The antibody Fv studied here covers a mixed surface on a phage tail protein: one face of a helix, several strands with their adjoining loops, and a proline-rich stretch at the C-terminus. None of these antibodies has been made or assayed, so every structure and binding effect is a computed prediction.

Target: MLLDSVELGDQLEWVDEFTWDAVAQEQERSLGGQLLVQEGLKIHGRPITLRSGGGEWTPLSVVRQLEVLRDQRLRVMPLVLPDGREFTVIFNRAEGSPLEAEPLFRSVLPQPDDDYLITVRLITVAPPPPTTP

Starting design: VH: DVQLQESGPSLVKPSQTLSLTCSVTGDSKKYGLWSWIRKFPGNRLEYMGYVSNSGNTLYNPSLKSRISITRDTSKNQYYLDLNSVTTEDTATYYCANINLKYWGQGTLVTVSA VL: DIVLTQSPATLSVTPGNSVSLSCRASQSVDILLHWYQQKSHESPRLLIKAADVRMSGIPSRFSGSGSGTDFTLSINSVETEDFGMYFCQQTYAFPWTFGGGTKLEIK

Co-folded model of the target and the binder:
Amino acid sequence: MLLDSVELGDQLEWVDEFTWDAVAQEQERSLGGQLLVQEGLKIHGRPITLRSGGGEWTPLSVVRQLEVLRDQRLRVMPLVLPDGREFTVIFNRAEGSPLEAEPLFRSVLPQPDDDYLITVRLITVAPPPPTTP
Amino acid sequence: DVQLQESGPSLVKPSQTLSLTCSVTGDSKKYGLWSWIRKFPGNRLEYMGYVSNSGNTLYNPSLKSRISITRDTSKNQYYLDLNSVTTEDTATYYCANINLKYWGQGTLVTVSA
Amino acid sequence: DIVLTQSPATLSVTPGNSVSLSCRASQSVDILLHWYQQKSHESPRLLIKAADVRMSGIPSRFSGSGSGTDFTLSINSVETEDFGMYFCQQTYAFPWTFGGGTKLEIK
Repeated sequence: MLLDSVELGDQLEWVDEFTWDAVAQEQERSLGGQLLVQEGLKIHGRPITLRSGGGEWTPLSVVRQLEVLRDQRLRVMPLVLPDGREFTVIFNRAEGSPLEAEPLFRSVLPQPDDDYLITVRLITVAPPPPTTP
Repeated sequence: DVQLQESGPSLVKPSQTLSLTCSVTGDSKKYGLWSWIRKFPGNRLEYMGYVSNSGNTLYNPSLKSRISITRDTSKNQYYLDLNSVTTEDTATYYCANINLKYWGQGTLVTVSA
Repeated sequence: DIVLTQSPATLSVTPGNSVSLSCRASQSVDILLHWYQQKSHESPRLLIKAADVRMSGIPSRFSGSGSGTDFTLSINSVETEDFGMYFCQQTYAFPWTFGGGTKLEIK
């Protein structure tokens, strides 16, 4: 799994993969009791929340690389999943911190290869336009 | 593991289009952002841009509208086209993945009249 | 564009001695600075990722340090196989840029 220049483990779980609804719907009742429905397609903005699933751990060195990406404003990043699906994403900040990390074992002096459990919150955006002559 | 190999002409005339092919073998889906890098005489490296497996591109602004990177997923190949070349485009051209973990062997392209 | 300035341009060393190679960025790249080795007639090889993370298969005599604008690649007890070009690269801001390189040669 690849997020920008950072290689992530292949076992991070896309916890909201199957909760996305691409169709926005509004429902109302008329004065005569008829159901009025309005629908539209959601253009981008699909959440992609990646979480350690209990069988995969992330080295501190990778967590620190993710922190650098997180601290950049509106960094548009390619995300490549292990099955080959690709998305263009930014960090999703709407629900608090877009990167959470917790050590598997607490240490007084954390080392770069120490294991962490992580949550990475992303949201899809329009890909950058291609440059043409 | 992934293996890359560049192919194309070694000599191109000024004002022509430089066209190179990168052939990829192995499990390429995991390493999907396919890059071109060039090394000028004097050991200066330039990151030119990439194409994704889905066809999305990002190009170095220094190359502006001269560069095009495309792919053919049925052949597991991706391509560099550089338009309107000059002698300043003489370099060794490499294809690589976005992490620059896997590199092709490089191909020298000379632009001369 | 972020300019990476490597120094010295050439470094002559007797095998067995230790060396340090410098890379300075025109603005902060935090830890997103990477080191490559390129031997004669070979492709570049990624040695160090994210300032100080040694890639798998890279000998422990290679180490990286630094953050922000000042970075160092250290080679303890240089071996004859280590001679060649060394480049730094940043991935903090696009376009990604490389340093001008340091040539490590036998004294």

Numbering runs sequentially along each chain. Antibody residues are marked VH or VL, and unmarked residues belong to the target. Each variant is built on the working design, the best so far, and compared with it.

VH T57, in CDR-H2, only grazes P128 and P130 in the target's tail. What does VH T57→L do?

Prediction: The variant is superior by the score and becomes the working design. Leucine rests against P130, and VH K30 picks up contact with P82. A longer, nonpolar side chain probably reaches the proline ring better than threonine does.

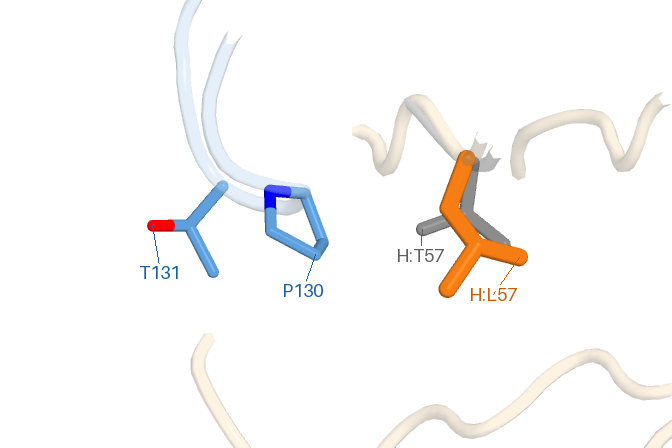
VH T57→L beside P130 and T131, with the old side chain gray, the new one orange and target residues blue. Here and below, any dashes link polar atoms that lie close in one sampled model; some don't hold up in repeat predictions, and the text doesn't count them.

In CDR-L3, VL Y92 lies against V68 and Q72, while its backbone hydrogen-bonds to Q72 and R75. How does VL Y92→S fare?

Prediction: It is far less likely to bind, by the model, and is dropped. No reliable pose emerges, so new contacts cannot be read. Serine presumably leaves bare the surface that the aromatic ring covers.

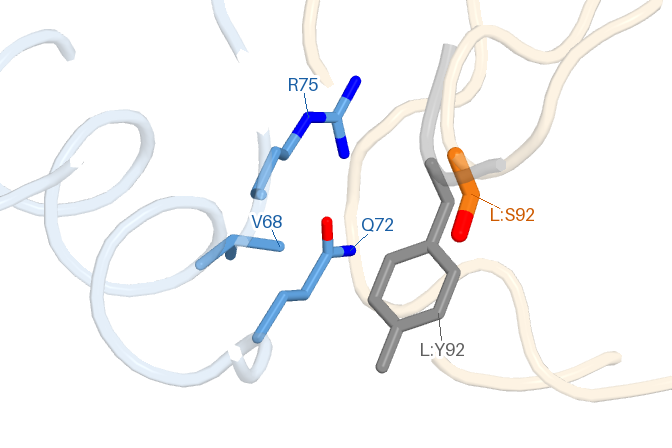
VL Y92→S with V68, Q72 and R75.

VH L58 lightly brushes P130 and T132, and VH K101, in CDR-H3, forms a salt bridge with E7. What follows from combining VH L58→E and VH K101→S?

Prediction: The pair is predicted to impair binding severely and is set aside. The model cannot place this antibody with confidence. Losing the salt bridge could be costly, as could putting a charge beside the uncharged tail, but the two effects cannot be separated.

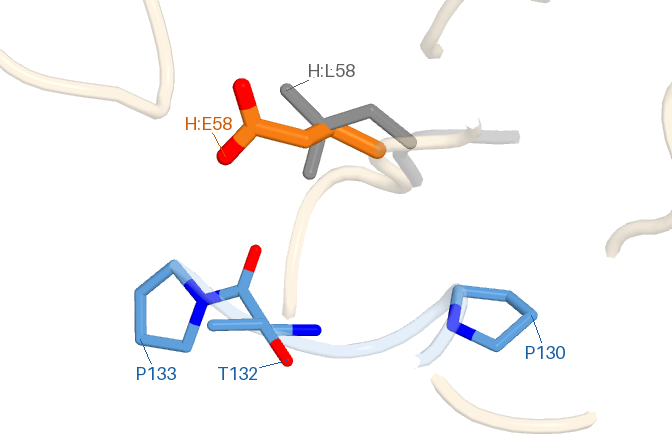
VH L58→E overlaid on the working design's pose, near P130, T132 and P133.

VH K29, in CDR-H1, sits against D83 in a target loop. What is the effect of VH K29→R?

Prediction: Predicted binding is essentially unchanged, and lysine stays. Arginine skims V80, D83 and G84, while VH K30 loses contact with P82. Both side chains are long and positive, which may make them similarly acceptable near an aspartate.

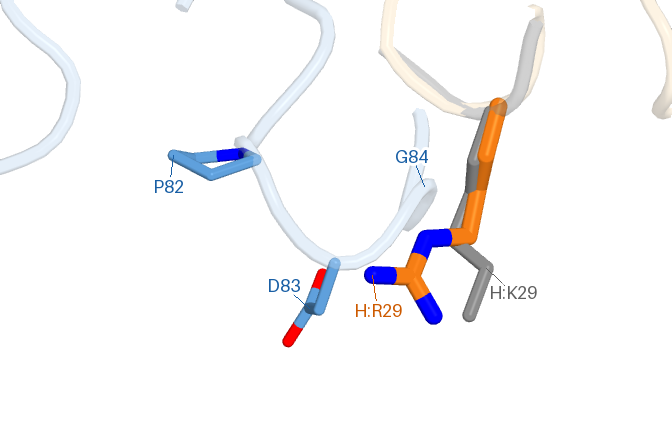
VH K29→R next to P82, D83 and G84.

VH I98, in CDR-H3, makes only glancing contact with L2, D4 and P78. How does VH I98→Y compare?

Prediction: This variant outperforms the working design in silico and takes its place. Tyrosine settles against L2, D4 and P78, although VH K30 loses P82 and VH L33 loses V80. Its broad ring probably fills space that isoleucine leaves open and offers a flat face to the nonpolar leucine and proline.

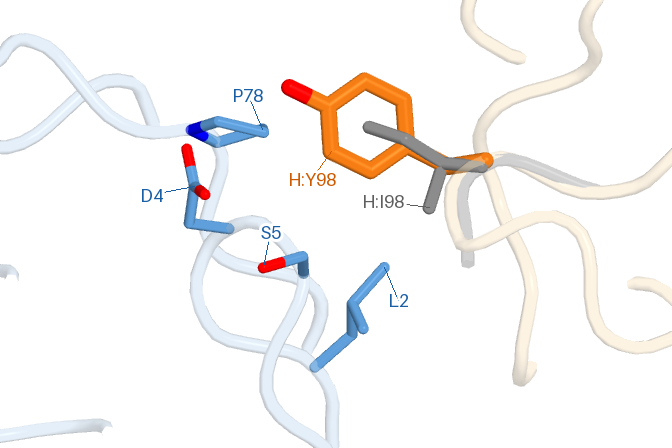
VH I98→Y among L2, D4, S5 and P78.

The backbone of VH N53, in CDR-H2, hydrogen-bonds to E86 on a target strand. What happens with VH N53→D?

Prediction: Predicted binding is sharply reduced, so asparagine remains. The backbone bond survives, but a negative side chain now lies close to the negative E86. Since asparagine and aspartate have nearly the same shape, repulsion is the likely cause.

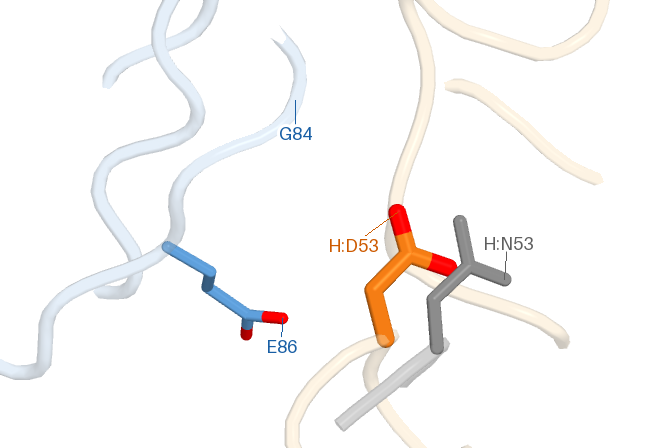
VH N53→D near G84 and E86.

VH L33 contacts P78, and VL L32, in CDR-L1, contacts V68 on the helix. What comes of VH L33→F together with VL L32→M?

Prediction: The combination is inferior by the score and is not kept. Phenylalanine touches P78, V80 and E86, methionine touches Q65, V68 and L69, and VH Y98 gains a hydrogen bond to D4. These broader contacts do not explain the decline, and neither replacement can be singled out.

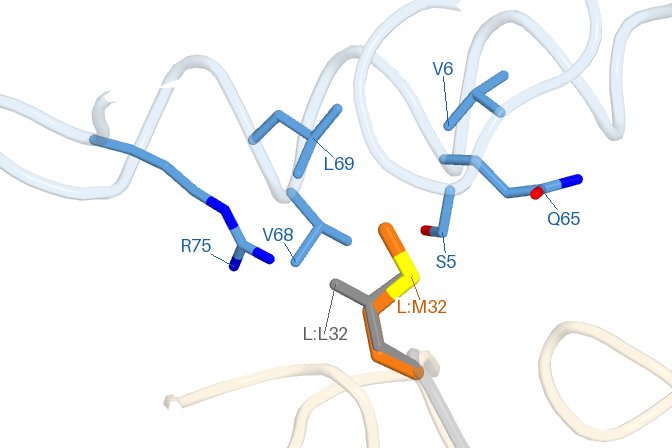
VL L32→M with S5, V6, Q65, V68, L69 and R75.

VH G32, in CDR-H1, lies just within reach of V80 and E86. How does the model respond to VH G32→M?

Prediction: The variant underperforms badly in silico, and glycine is retained. Methionine meets V80 and G84, and VH Y98 hydrogen-bonds to D4. However, VH S54 loses its backbone bond to E86, VH N99 its contact with S5, and VH K101 its salt bridge with E7. The added bulk may shift the antibody enough to disturb both CDR-H2 and CDR-H3.

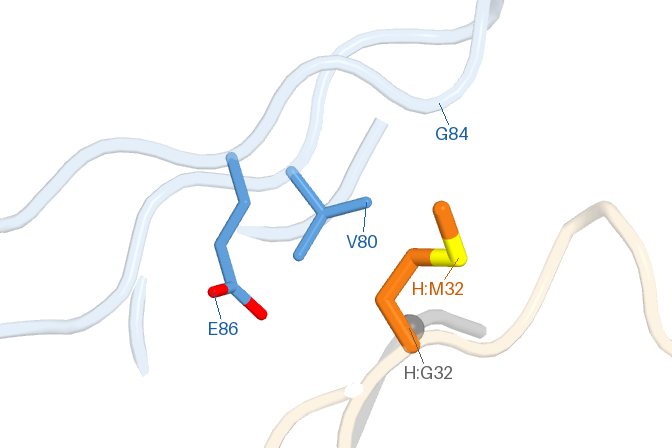
VH G32→M beside V80, G84 and E86.

VH Y59 rests on P130 and T131, and VL D30 on V68. What is expected of VH Y59→D with VL D30→G?

Prediction: Together they are predicted to impair binding greatly and are discarded. The model finds no dependable arrangement for the complex. One replacement trades a ring for a charge at the tail, and the other removes a side chain from the helix contact. Either or both could be responsible.

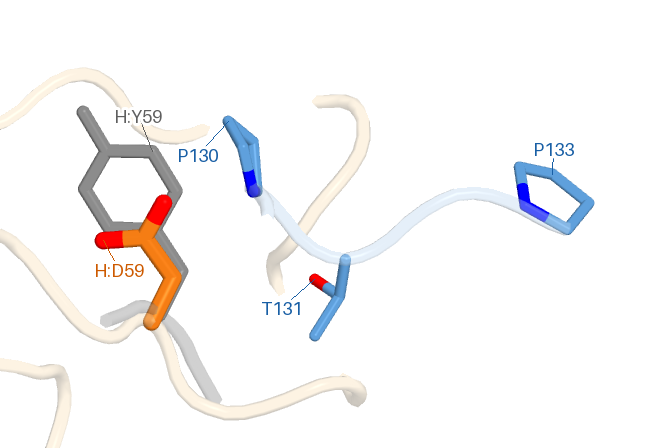
VH Y59→D near P130, T131 and P133.

VL D30 and VL Y92 both touch V68, and the tyrosine also engages Q72 and R75. Where do VL D30→T and VL Y92→Q lead?

Prediction: This variant is less likely to bind, by the model, and the working design stands. Threonine still touches V68. Glutamine hydrogen-bonds to Q72 and keeps the backbone bond to R75, but the tyrosine's packing is gone, and VL I31 loses R64. As with serine, the missing ring is a plausible cause, though the threonine may contribute.

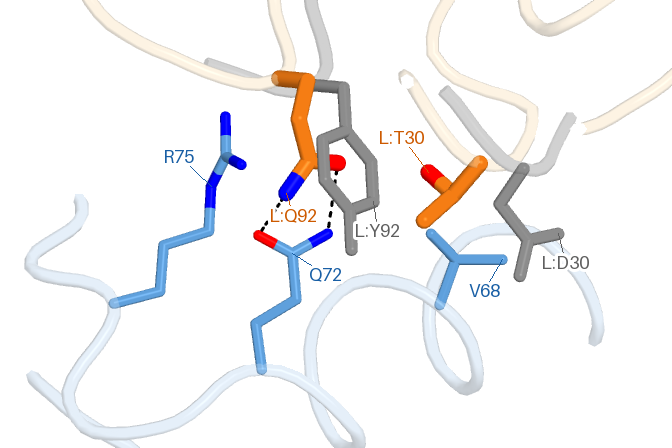
VL Y92→Q and VL D30→T with V68, Q72 and R75.

VH Y59 lies along P130 and T131, while VL T91, in CDR-L3, hydrogen-bonds to R75 through its backbone. What results from VH Y59→F plus VL T91→H?

Prediction: Predicted binding is improved, and both replacements enter the working design. VH F59 lies against P130 and forms a backbone-to-backbone hydrogen bond with it. VL H91 keeps the R75 bond and contacts S5. In addition, VH P61 reaches P133 and VH Y98 hydrogen-bonds to D4. The tail may sit more snugly against a ring with no hydroxyl, but the gain can only be assigned to the pair.

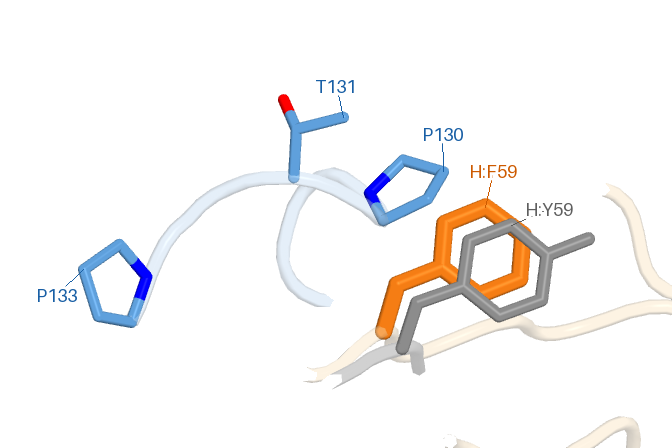
VH Y59→F alongside P130, T131 and P133.

VH Y98 now covers L2, D4 and P78 and hydrogen-bonds to D4. What does VH Y98→R bring?

Prediction: Arginine is inferior by the score, so tyrosine stays. It touches the same residues and forms a salt bridge with D4, and VH L33 regains V80. Meanwhile, VH P61 loses P133 and VH N99 loses a hydrogen bond to E7. A ring probably suits this partly nonpolar patch better than a flexible, charged chain, even one with an acidic partner.

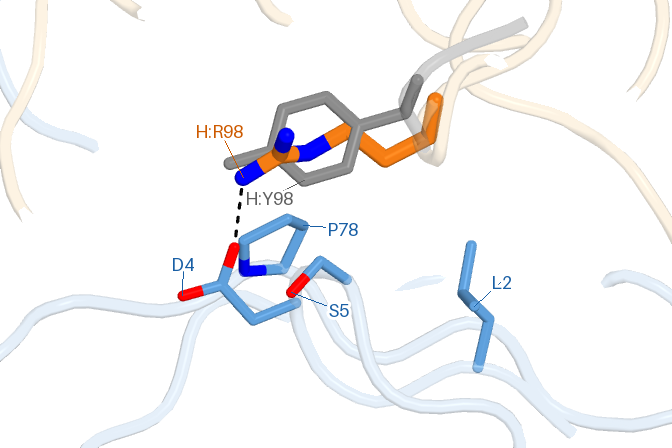
VH Y98→R among L2, D4, S5 and P78.

In the present working design, VH K29 contacts D83 and G84. How does VH K29→R behave in this setting?

Prediction: The two designs perform about equally in silico, and lysine is kept. Arginine makes only faint contact with V80, P82, D83 and G84, and apparently finds no firmer hold on the loop.

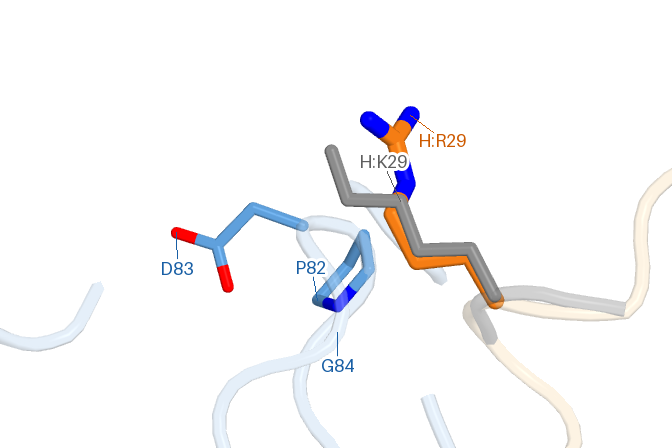
VH K29→R close to P82, D83 and G84.

VH L57 leans on P130. What is the consequence of VH L57→K?

Prediction: The variant is about as likely to bind, by the model, and leucine remains. Lysine keeps the P130 contact, while VH N56 gains a hydrogen bond to E86 and VH N53 loses its backbone bond there. Lysine's hydrocarbon stem can probably stand in for leucine, suggesting that reach matters here.

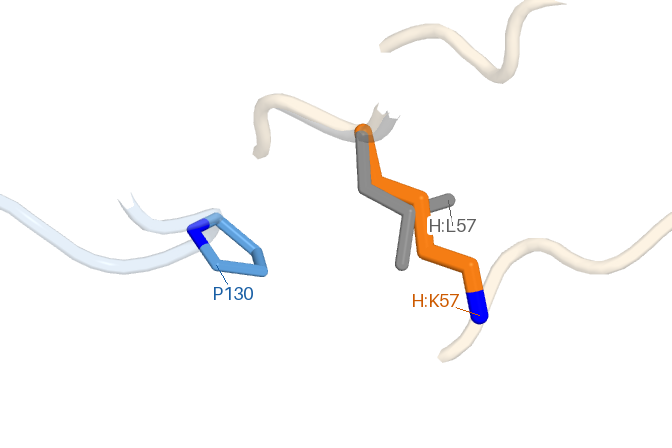
VH L57→K next to P130.

The best design overall carries VH T57→L, VH Y59→F, VH I98→Y and VL T91→H. It is far superior to the starting design by the score, and its interface is modelled with confidence.

Final design: VH: DVQLQESGPSLVKPSQTLSLTCSVTGDSKKYGLWSWIRKFPGNRLEYMGYVSNSGNLLFNPSLKSRISITRDTSKNQYYLDLNSVTTEDTATYYCANYNLKYWGQGTLVTVSA VL: DIVLTQSPATLSVTPGNSVSLSCRASQSVDILLHWYQQKSHESPRLLIKAADVRMSGIPSRFSGSGSGTDFTLSINSVETEDFGMYFCQQHYAFPWTFGGGTKLEIK

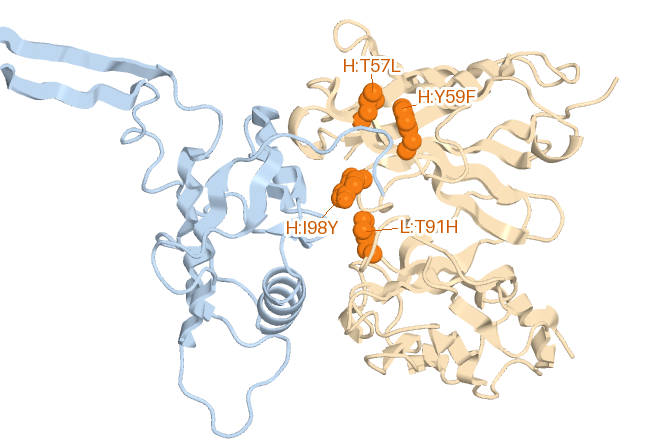
The whole final complex, with the target pale blue, the antibody pale orange and side chains that differ from the start as orange spheres.

For this target, the predictions favor aromatic rings at VH 98, over L2, D4 and P78, and at VL 92, over V68 and Q72. Along the tail, they favor a side chain at VH 57 long enough to reach P130, either leucine or lysine. Phenylalanine at VH 59 and histidine at VL 91 are supported as a pair.

The modelled interface also rests on neutral polar residues at VH 52 to 54, which hydrogen-bond to E86, and on VL 30 to 32 lying against the helix. VH K101 supplies a positive partner for E7, although its value is not isolated. At VH 29, lysine and arginine serve about equally.

The predictions argue against a negative charge at VH 53, bulk at VH 32, and giving up the ring at VH 98 or VL 92. Acidic residues at VH 58 or 59 are suspect, but appear only alongside other replacements. Extra contacts or a new salt bridge do not by themselves ensure better predicted binding, particularly when bonds elsewhere are lost.